The starting design was a 115-residue nanobody, modelled against a region of a bacterial DNA polymerase beta domain protein.

Target sequence: MQGDGTSILMKLAEKVRNKYPQARVWLFGSHARGTATKESDLDICVVLPEVHPDDRLAVSDMAWEIGFDCDVHVSTIVVSERNFEEGPVSSSPLVETIRTEGIAA

Starting nanobody: EVQLVESGGGLVQAGESLRLSCAASGSTSSLEPVGWYRQPPGKQREGVAAILELGGTLYAESVKGRFAISKANAKNTVYLQMNSLRPEDTAVYYCKVDIGSGYYWGQGTQVTVSS

Co-folded model of the target and the binder:
Amino acid sequence: MQGDGTSILMKLAEKVRNKYPQARVWLFGSHARGTATKESDLDICVVLPEVHPDDRLAVSDMAWEIGFDCDVHVSTIVVSERNFEEGPVSSSPLVETIRTEGIAA
Amino acid sequence: EVQLVESGGGLVQAGESLRLSCAASGSTSSLEPVGWYRQPPGKQREGVAAILELGGTLYAESVKGRFAISKANAKNTVYLQMNSLRPEDTAVYYCKVDIGSGYYWGQGTQVTVSS
């Protein structure tokens, strides 16, 4: 059974914030634009104050668990607050897309 | 670049067991996260069991206590032990693996449980 993209975003954000209380979580891509199809991945960006390798794995597992329950592939990108707000990454096409059409949890 | 081959399906009677295998080729050394899904006749695909990157496991409520997922990393193979099978477990079973920035599905193996 497929879940609504916004409801999946909120479930994932809650799970992430249980471990990372300061996390910011964004839905972007086709689900955020309202153009998603049955086959579309759910694209999620998680912004943490700092990012370590284990944080990426933990977020990936949380996303996989949610996607497993909803039969949707949840794709995650984990970035630091510095990279999201400053420097060359903050001006990348990815971050610009999130800022312009993303849905914040 | 990655191929997943499921095997071990077949026709069995209710109460019997089957063990499914999903062998990966062309992959890295890690099969995590990895999961089994099934699509019953005329219904949407649903998750059955999974092993997460940090070692946790997931099970659908309908299979808890009857199915067990495991893996053999040296063989790049994931298993689903299915005990106490019921007619409602009849489905095509697929494995799914996340590797790098992509994910892959197997072609599926049919499991049919007669009453």

All structures were computed, and each effect on binding came from a calculation on the interface rather than from an experiment. Residues are numbered sequentially along each chain, not by an antibody scheme.

The nanobody lay against a helical stretch of the target. Its CDR2 followed the helix from target Leu57 to Phe68, while binder residues from all three CDRs gathered around target Trp64. Framework Tyr37 touched target Phe68, framework Arg45 paired with target Asp71, and CDR3 reached target Asp41 and His73. Each round made one swap in the reference, meaning the best design up to that point.

## Round 1: position 53

The p.Glu53Ala variant was predicted to bind better than the starting design, and it became the reference. In CDR2, alanine kept both the contact with target Leu57 and the backbone hydrogen bond to target Asp61. The contacts therefore did not explain the gain, though removing a negative charge near an acidic helix may have helped.

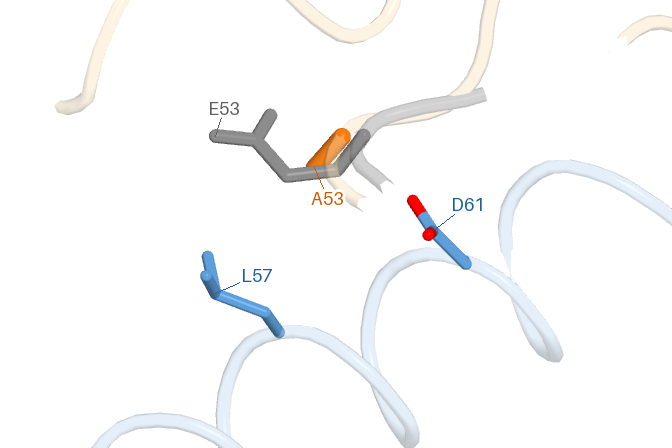
The p.Glu53Ala swap beside target Leu57 and Asp61, with the old side chain gray, the new one orange and target residues blue. Dashes in these pictures mark polar contacts in a single prediction; the description keeps to bonds found in a majority of the models.

## Round 2: position 52

The computed effect of p.Leu52Arg on binding was a large reduction. This CDR2 leucine had rested against target Asp61 and Trp64. Arginine formed a salt bridge with Asp61 but left Trp64. Nearby, binder Ala53 lost target Leu57, and binder Leu54 lost target Ala58 and its backbone bond to Asp61. New contacts, from Leu54 to Asp61 and from binder Asp98 to target His73, apparently could not repay the disturbed packing.

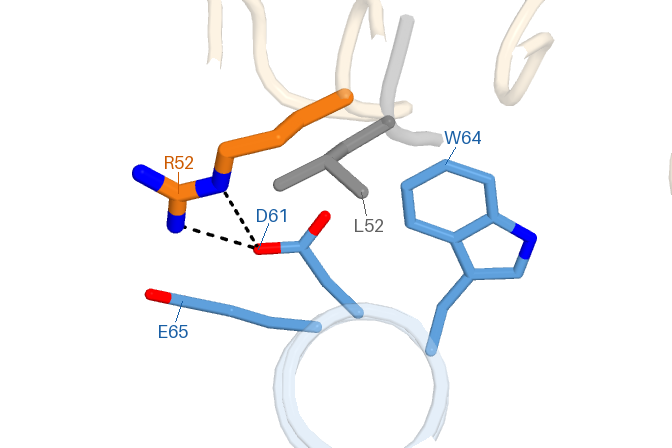
The p.Leu52Arg swap with target Asp61, Trp64 and Glu65.

## Round 3: position 103

In the modelled complex, p.Tyr103Asp bound far less favorably than the reference. The CDR3 tyrosine had lain against target Asp41 and His73, hydrogen bonding to the former. Aspartate kept only His73, and binder Lys96 lost its packing against that histidine. A short, acidic side chain was probably a poor partner for Asp41 in both reach and charge.

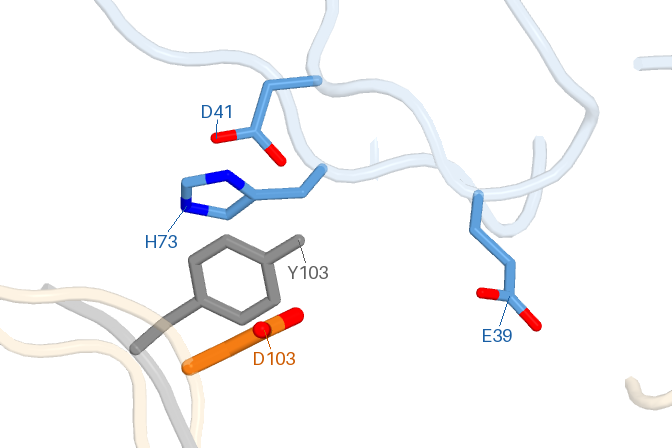
The p.Tyr103Asp swap with target Glu39, Asp41 and His73.

## Round 4: position 52

Introduced into the reference, p.Leu52Tyr was predicted to impair binding severely. Tyrosine stayed against target Asp61 and gained a hydrogen bond to target Glu65, but gave up Trp64. Like arginine, it traded leucine's nonpolar contact with the indole ring for a polar interaction, suggesting that the ring contact was worth more.

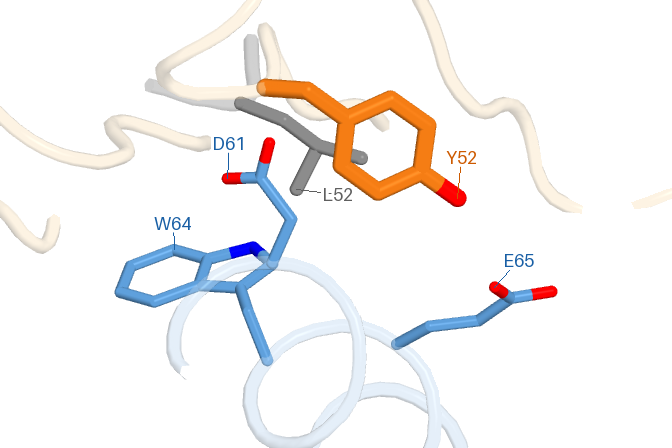
The p.Leu52Tyr swap with target Asp61, Trp64 and Glu65.

## Round 5: position 58

The p.Leu58Asn variant was expected to bind much worse. In CDR2, leucine had covered target Glu65 and Phe68; with asparagine, the complex could not be modelled reliably. A short amide plausibly offered too little hydrocarbon surface to the phenyl ring.

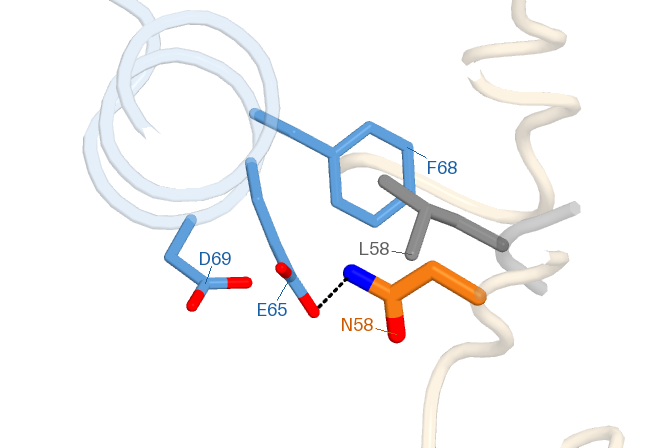
The p.Leu58Asn swap with target Glu65, Phe68 and Asp69.

## Round 6: position 96

Judged against the reference, p.Lys96Met reduced predicted binding. The CDR3 lysine had touched target Trp64 and His73 and hydrogen bonded to the histidine. Methionine, similar in shape but lacking the amino group, retained Trp64 alone. Binder Tyr37 also left target Phe68, and binder Arg45 lost its salt bridge to target Asp71, so the lysine may have helped to seat the framework.

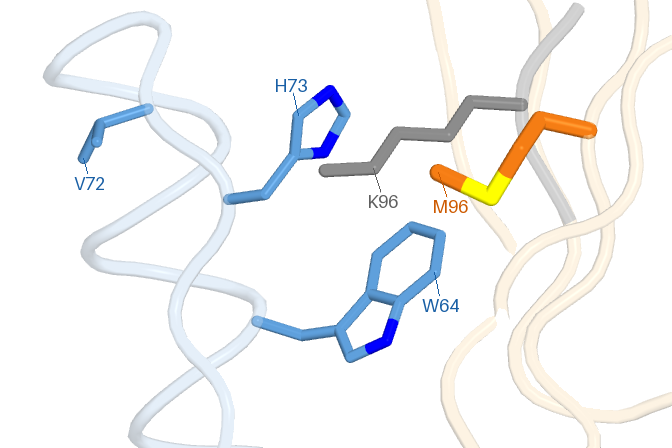
The p.Lys96Met swap with target Trp64, Val72 and His73.

## Round 7: position 50

In the calculations, p.Ala50Ser bound more favorably than the reference and replaced it. In that reference, the CDR2 alanine had touched only target Phe68. Serine kept this contact and also met target Trp64, forming a hydrogen bond with it. A hydroxyl seemed small enough to add a polar interaction without crowding either ring.

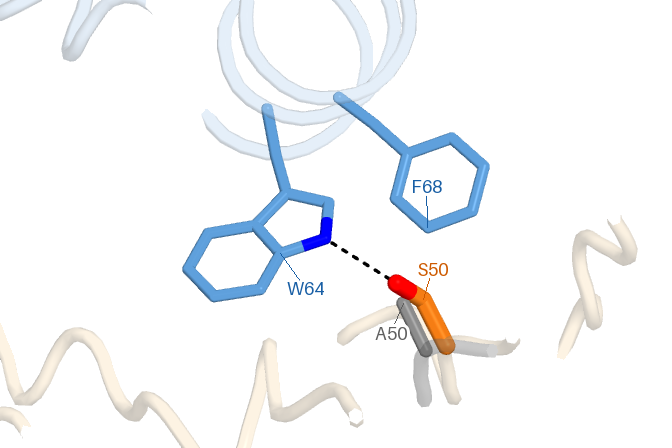
The p.Ala50Ser swap with target Trp64 and Phe68.

## Round 8: position 33

The p.Pro33Trp swap sharply weakened modelled binding. Proline in CDR1 had sat against target Trp64, whereas the tryptophan variant found no dependable placement on the target. A second indole was probably too bulky for the space beside the first.

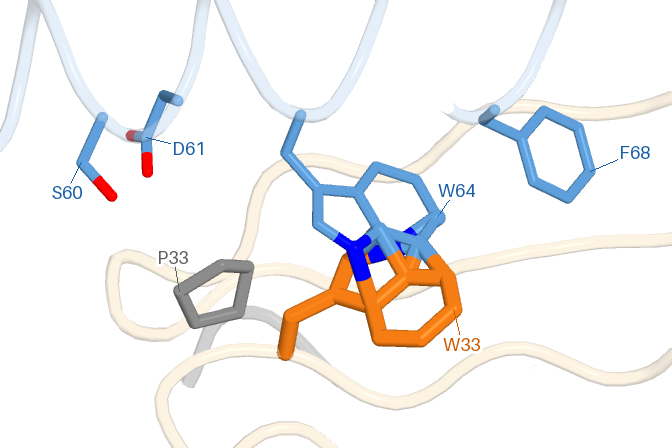
The p.Pro33Trp swap with target Ser60, Asp61, Trp64 and Phe68.

## Round 9: position 33

The p.Pro33Ile variant was predicted to bind better and was carried forward. Isoleucine preserved proline's contact with target Trp64 and extended to target Ser60. Binder Glu32 gained a salt bridge with target Arg56, and binder Tyr37 now touched Trp64. A medium-sized aliphatic group appeared to fill the space, and removing the proline ring may have let CDR1 settle closer.

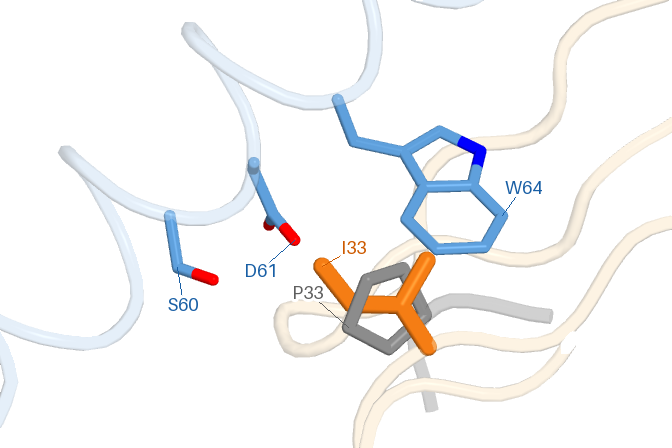
The p.Pro33Ile swap with target Ser60, Asp61 and Trp64.

## Round 10: position 50

For p.Ser50Arg, the computed effect was a steep fall in binding. Serine had fitted against target Trp64 and Phe68, and arginine left the binding arrangement uncertain. Although arginine can stack on aromatic rings, a site that accepted alanine and serine probably lacked room for it.

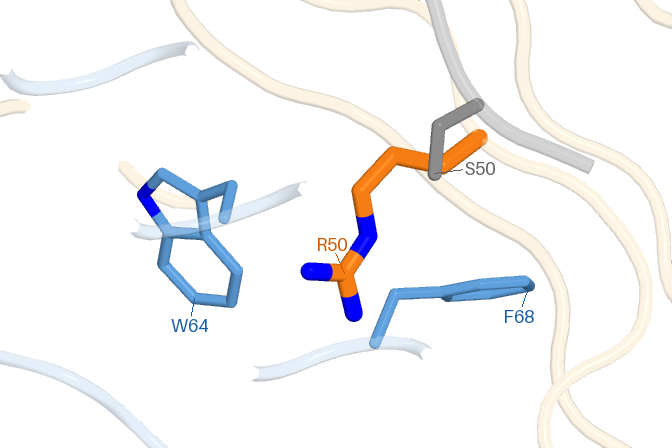
The p.Ser50Arg swap with target Trp64 and Phe68.

## Round 11: position 58

When modelled with the target, p.Leu58Tyr bound far less favorably than the reference. No trustworthy structure emerged to show what replaced leucine's contacts with target Glu65 and Phe68. The broad, rigid ring may have been unable to fit where leucine had.

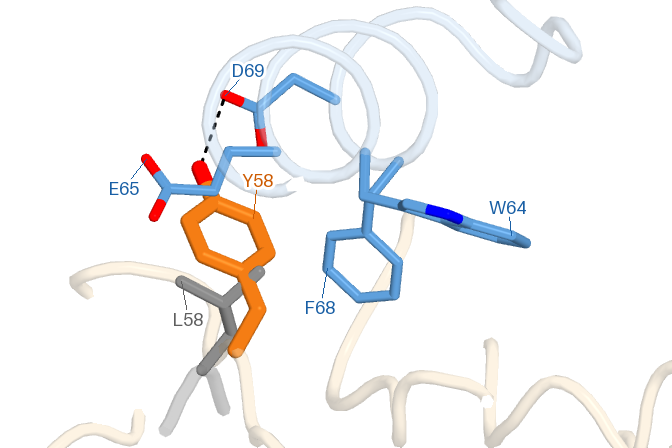
The p.Leu58Tyr swap with target Trp64, Glu65, Phe68 and Asp69.

## Round 12: position 96

Placed in the reference, p.Lys96Arg greatly impaired predicted binding. Arginine kept the positive charge and still touched target Trp64 and His73, but lost the hydrogen bond to His73. Binder Arg45 lost its salt bridge to target Asp71, and binder Tyr103 its packing against target Asp41. Taken with the methionine result, this suggested a need for lysine's slender chain and amino tip together.

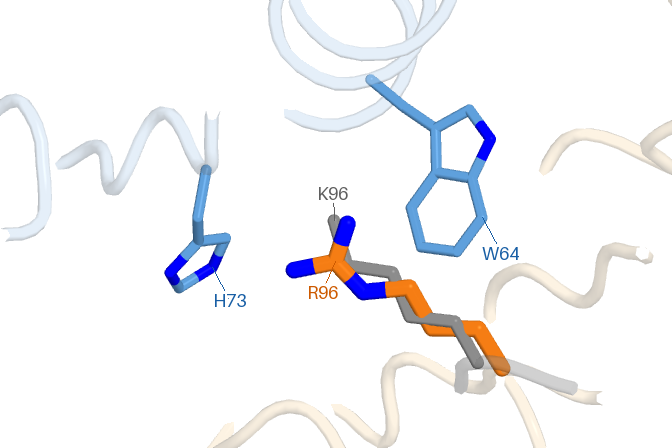
The p.Lys96Arg swap with target Trp64 and His73.

## Round 13: position 58

The p.Leu58Thr variant was expected to bind much more weakly. Threonine still touched target Phe68 but no longer reached target Glu65. Being shorter than leucine and branched next to the backbone, it probably could not span the two.

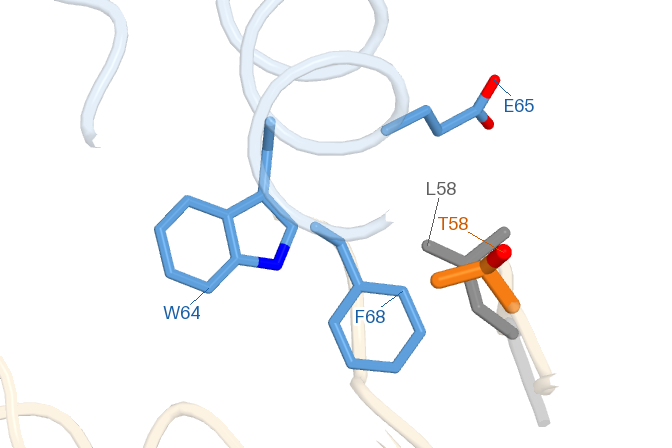
The p.Leu58Thr swap with target Trp64, Glu65 and Phe68.

## Round 14: position 54

The modelled effect of p.Leu54Val was a large loss of binding. This CDR2 leucine had nestled against target Leu57 and Ala58. Valine kept Leu57 and the backbone bond to target Asp61, but its packing shifted from Ala58 to Asp61. Also lost were binder Glu32's salt bridge to target Arg56, binder Tyr37's contact with target Trp64, and binder Lys96's hydrogen bond to target His73. The shorter side chain may have shifted the whole interface slightly.

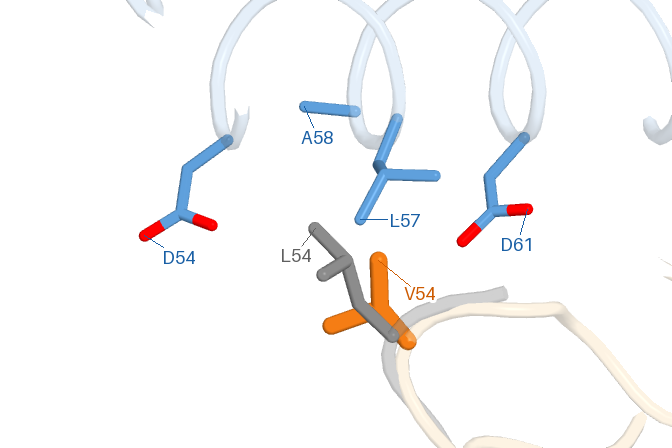
The p.Leu54Val swap with target Asp54, Leu57, Ala58 and Asp61.

## Round 15: position 58

In the computed complex, p.Leu58Lys bound about as favorably as the reference, which kept its leucine. Lysine maintained the contacts with target Glu65 and Phe68 and added a salt bridge to target Asp69, while binder Tyr37 lost target Trp64. Its flexible hydrocarbon stem apparently stood in for leucine, though the new charge pair brought no net gain.

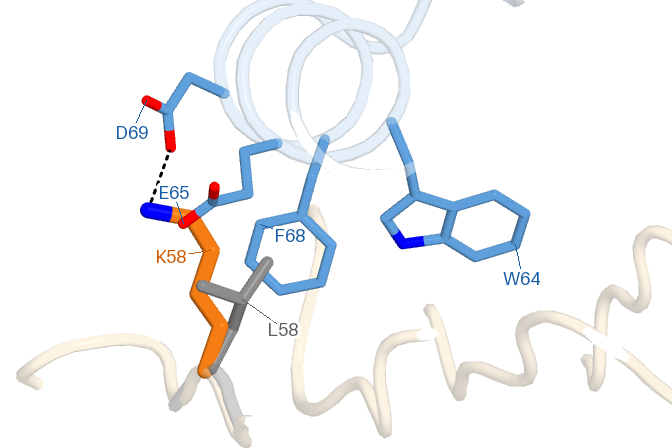
The p.Leu58Lys swap with target Trp64, Glu65, Phe68 and Asp69.

## Round 16: position 35

The p.Gly35Asn swap was predicted to weaken binding greatly. The CDR1 glycine had only grazed target Trp64. With asparagine the nanobody docked differently, and the new side chain merely brushed target Ser92 and Pro93. Glycine's lack of a side chain may have provided the clearance that Trp64 needed.

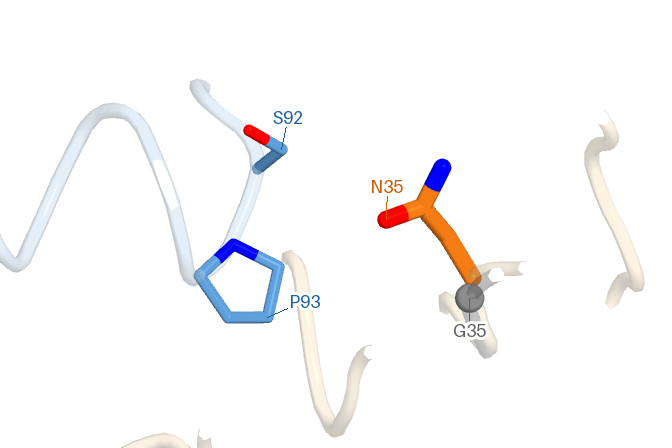
The p.Gly35Asn swap near target Ser92 and Pro93, with the old binder laid onto the new pose.

## Round 17: position 54

The p.Leu54Pro variant was computed to bind far worse. Leucine had touched target Leu57 and Ala58, with its backbone bonded to target Asp61; proline yielded no credible complex. Proline has less reach, restricts the backbone and lacks an amide hydrogen, any of which could have upset this part of CDR2.

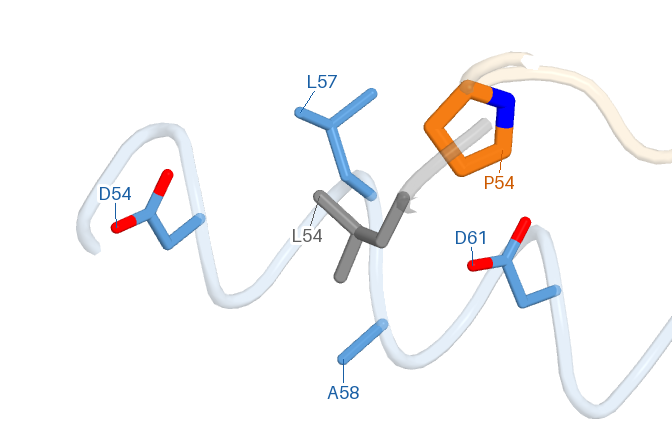
The p.Leu54Pro swap with target Asp54, Leu57, Ala58 and Asp61.

## Round 18: position 58

Against the reference, the predicted effect of p.Leu58Phe was a large reduction. Leucine's fit against target Glu65 and Phe68 gave way to a complex too uncertain to interpret. Since phenylalanine fared like tyrosine, the likely obstacle was the ring itself rather than the hydroxyl.

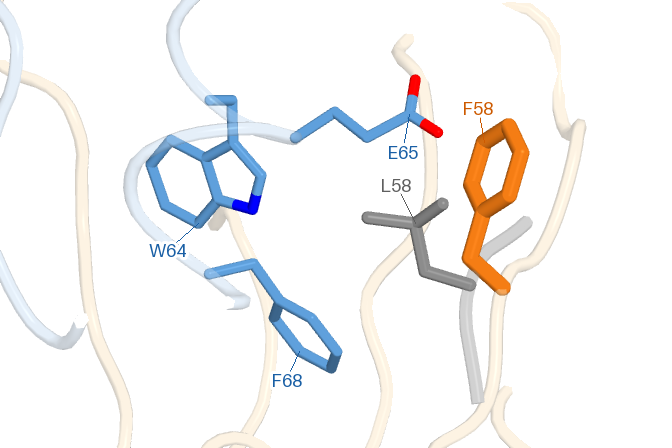
The p.Leu58Phe swap with target Trp64, Glu65 and Phe68, the variant being laid onto the earlier design's pose.

## The final design

The best design was the one reached in round 9, combining p.Glu53Ala, p.Ala50Ser and p.Pro33Ile. It was predicted to bind far better than the starting nanobody, and its interface was modelled with confidence.

Final nanobody: EVQLVESGGGLVQAGESLRLSCAASGSTSSLEIVGWYRQPPGKQREGVASILALGGTLYAESVKGRFAISKANAKNTVYLQMNSLRPEDTAVYYCKVDIGSGYYWGQGTQVTVSS

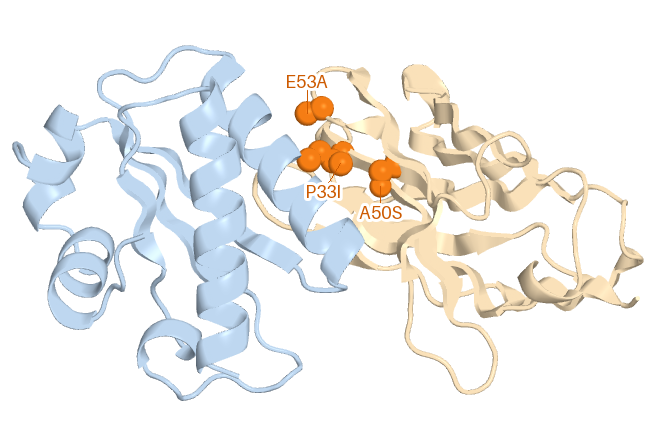
The whole final complex, with the target pale blue, the binder pale orange and the side chains that differ from the start as orange spheres.

## What the target favored

The predictions favored a close fit around target Trp64 and Phe68: a medium aliphatic residue at binder position 33, a small hydrogen-bonding serine at 50, leucine at 52 and glycine at 35. Along the helix, they preferred alanine to glutamate at binder 53 and leucine at 54, with both backbones bonded to target Asp61. Binder position 58 called for a flexible hydrocarbon chain long enough to span target Glu65 and Phe68, supplied by leucine or lysine.

At the polar edge, the models favored binder Lys96 and Tyr103 facing target His73 and Asp41. Salt bridges from binder Glu32 to target Arg56 and from binder Arg45 to target Asp71 completed the interface, although neither binder residue was varied.

The predictions argued against bulky residues at binder positions 33 and 50, rings or short polar groups at 58, and shorter side chains at 54 or 103. Even the seemingly conservative arginine at 96 was disfavored. A new salt bridge or hydrogen bond was predicted to help only where the existing packing survived, above all the packing against target Trp64.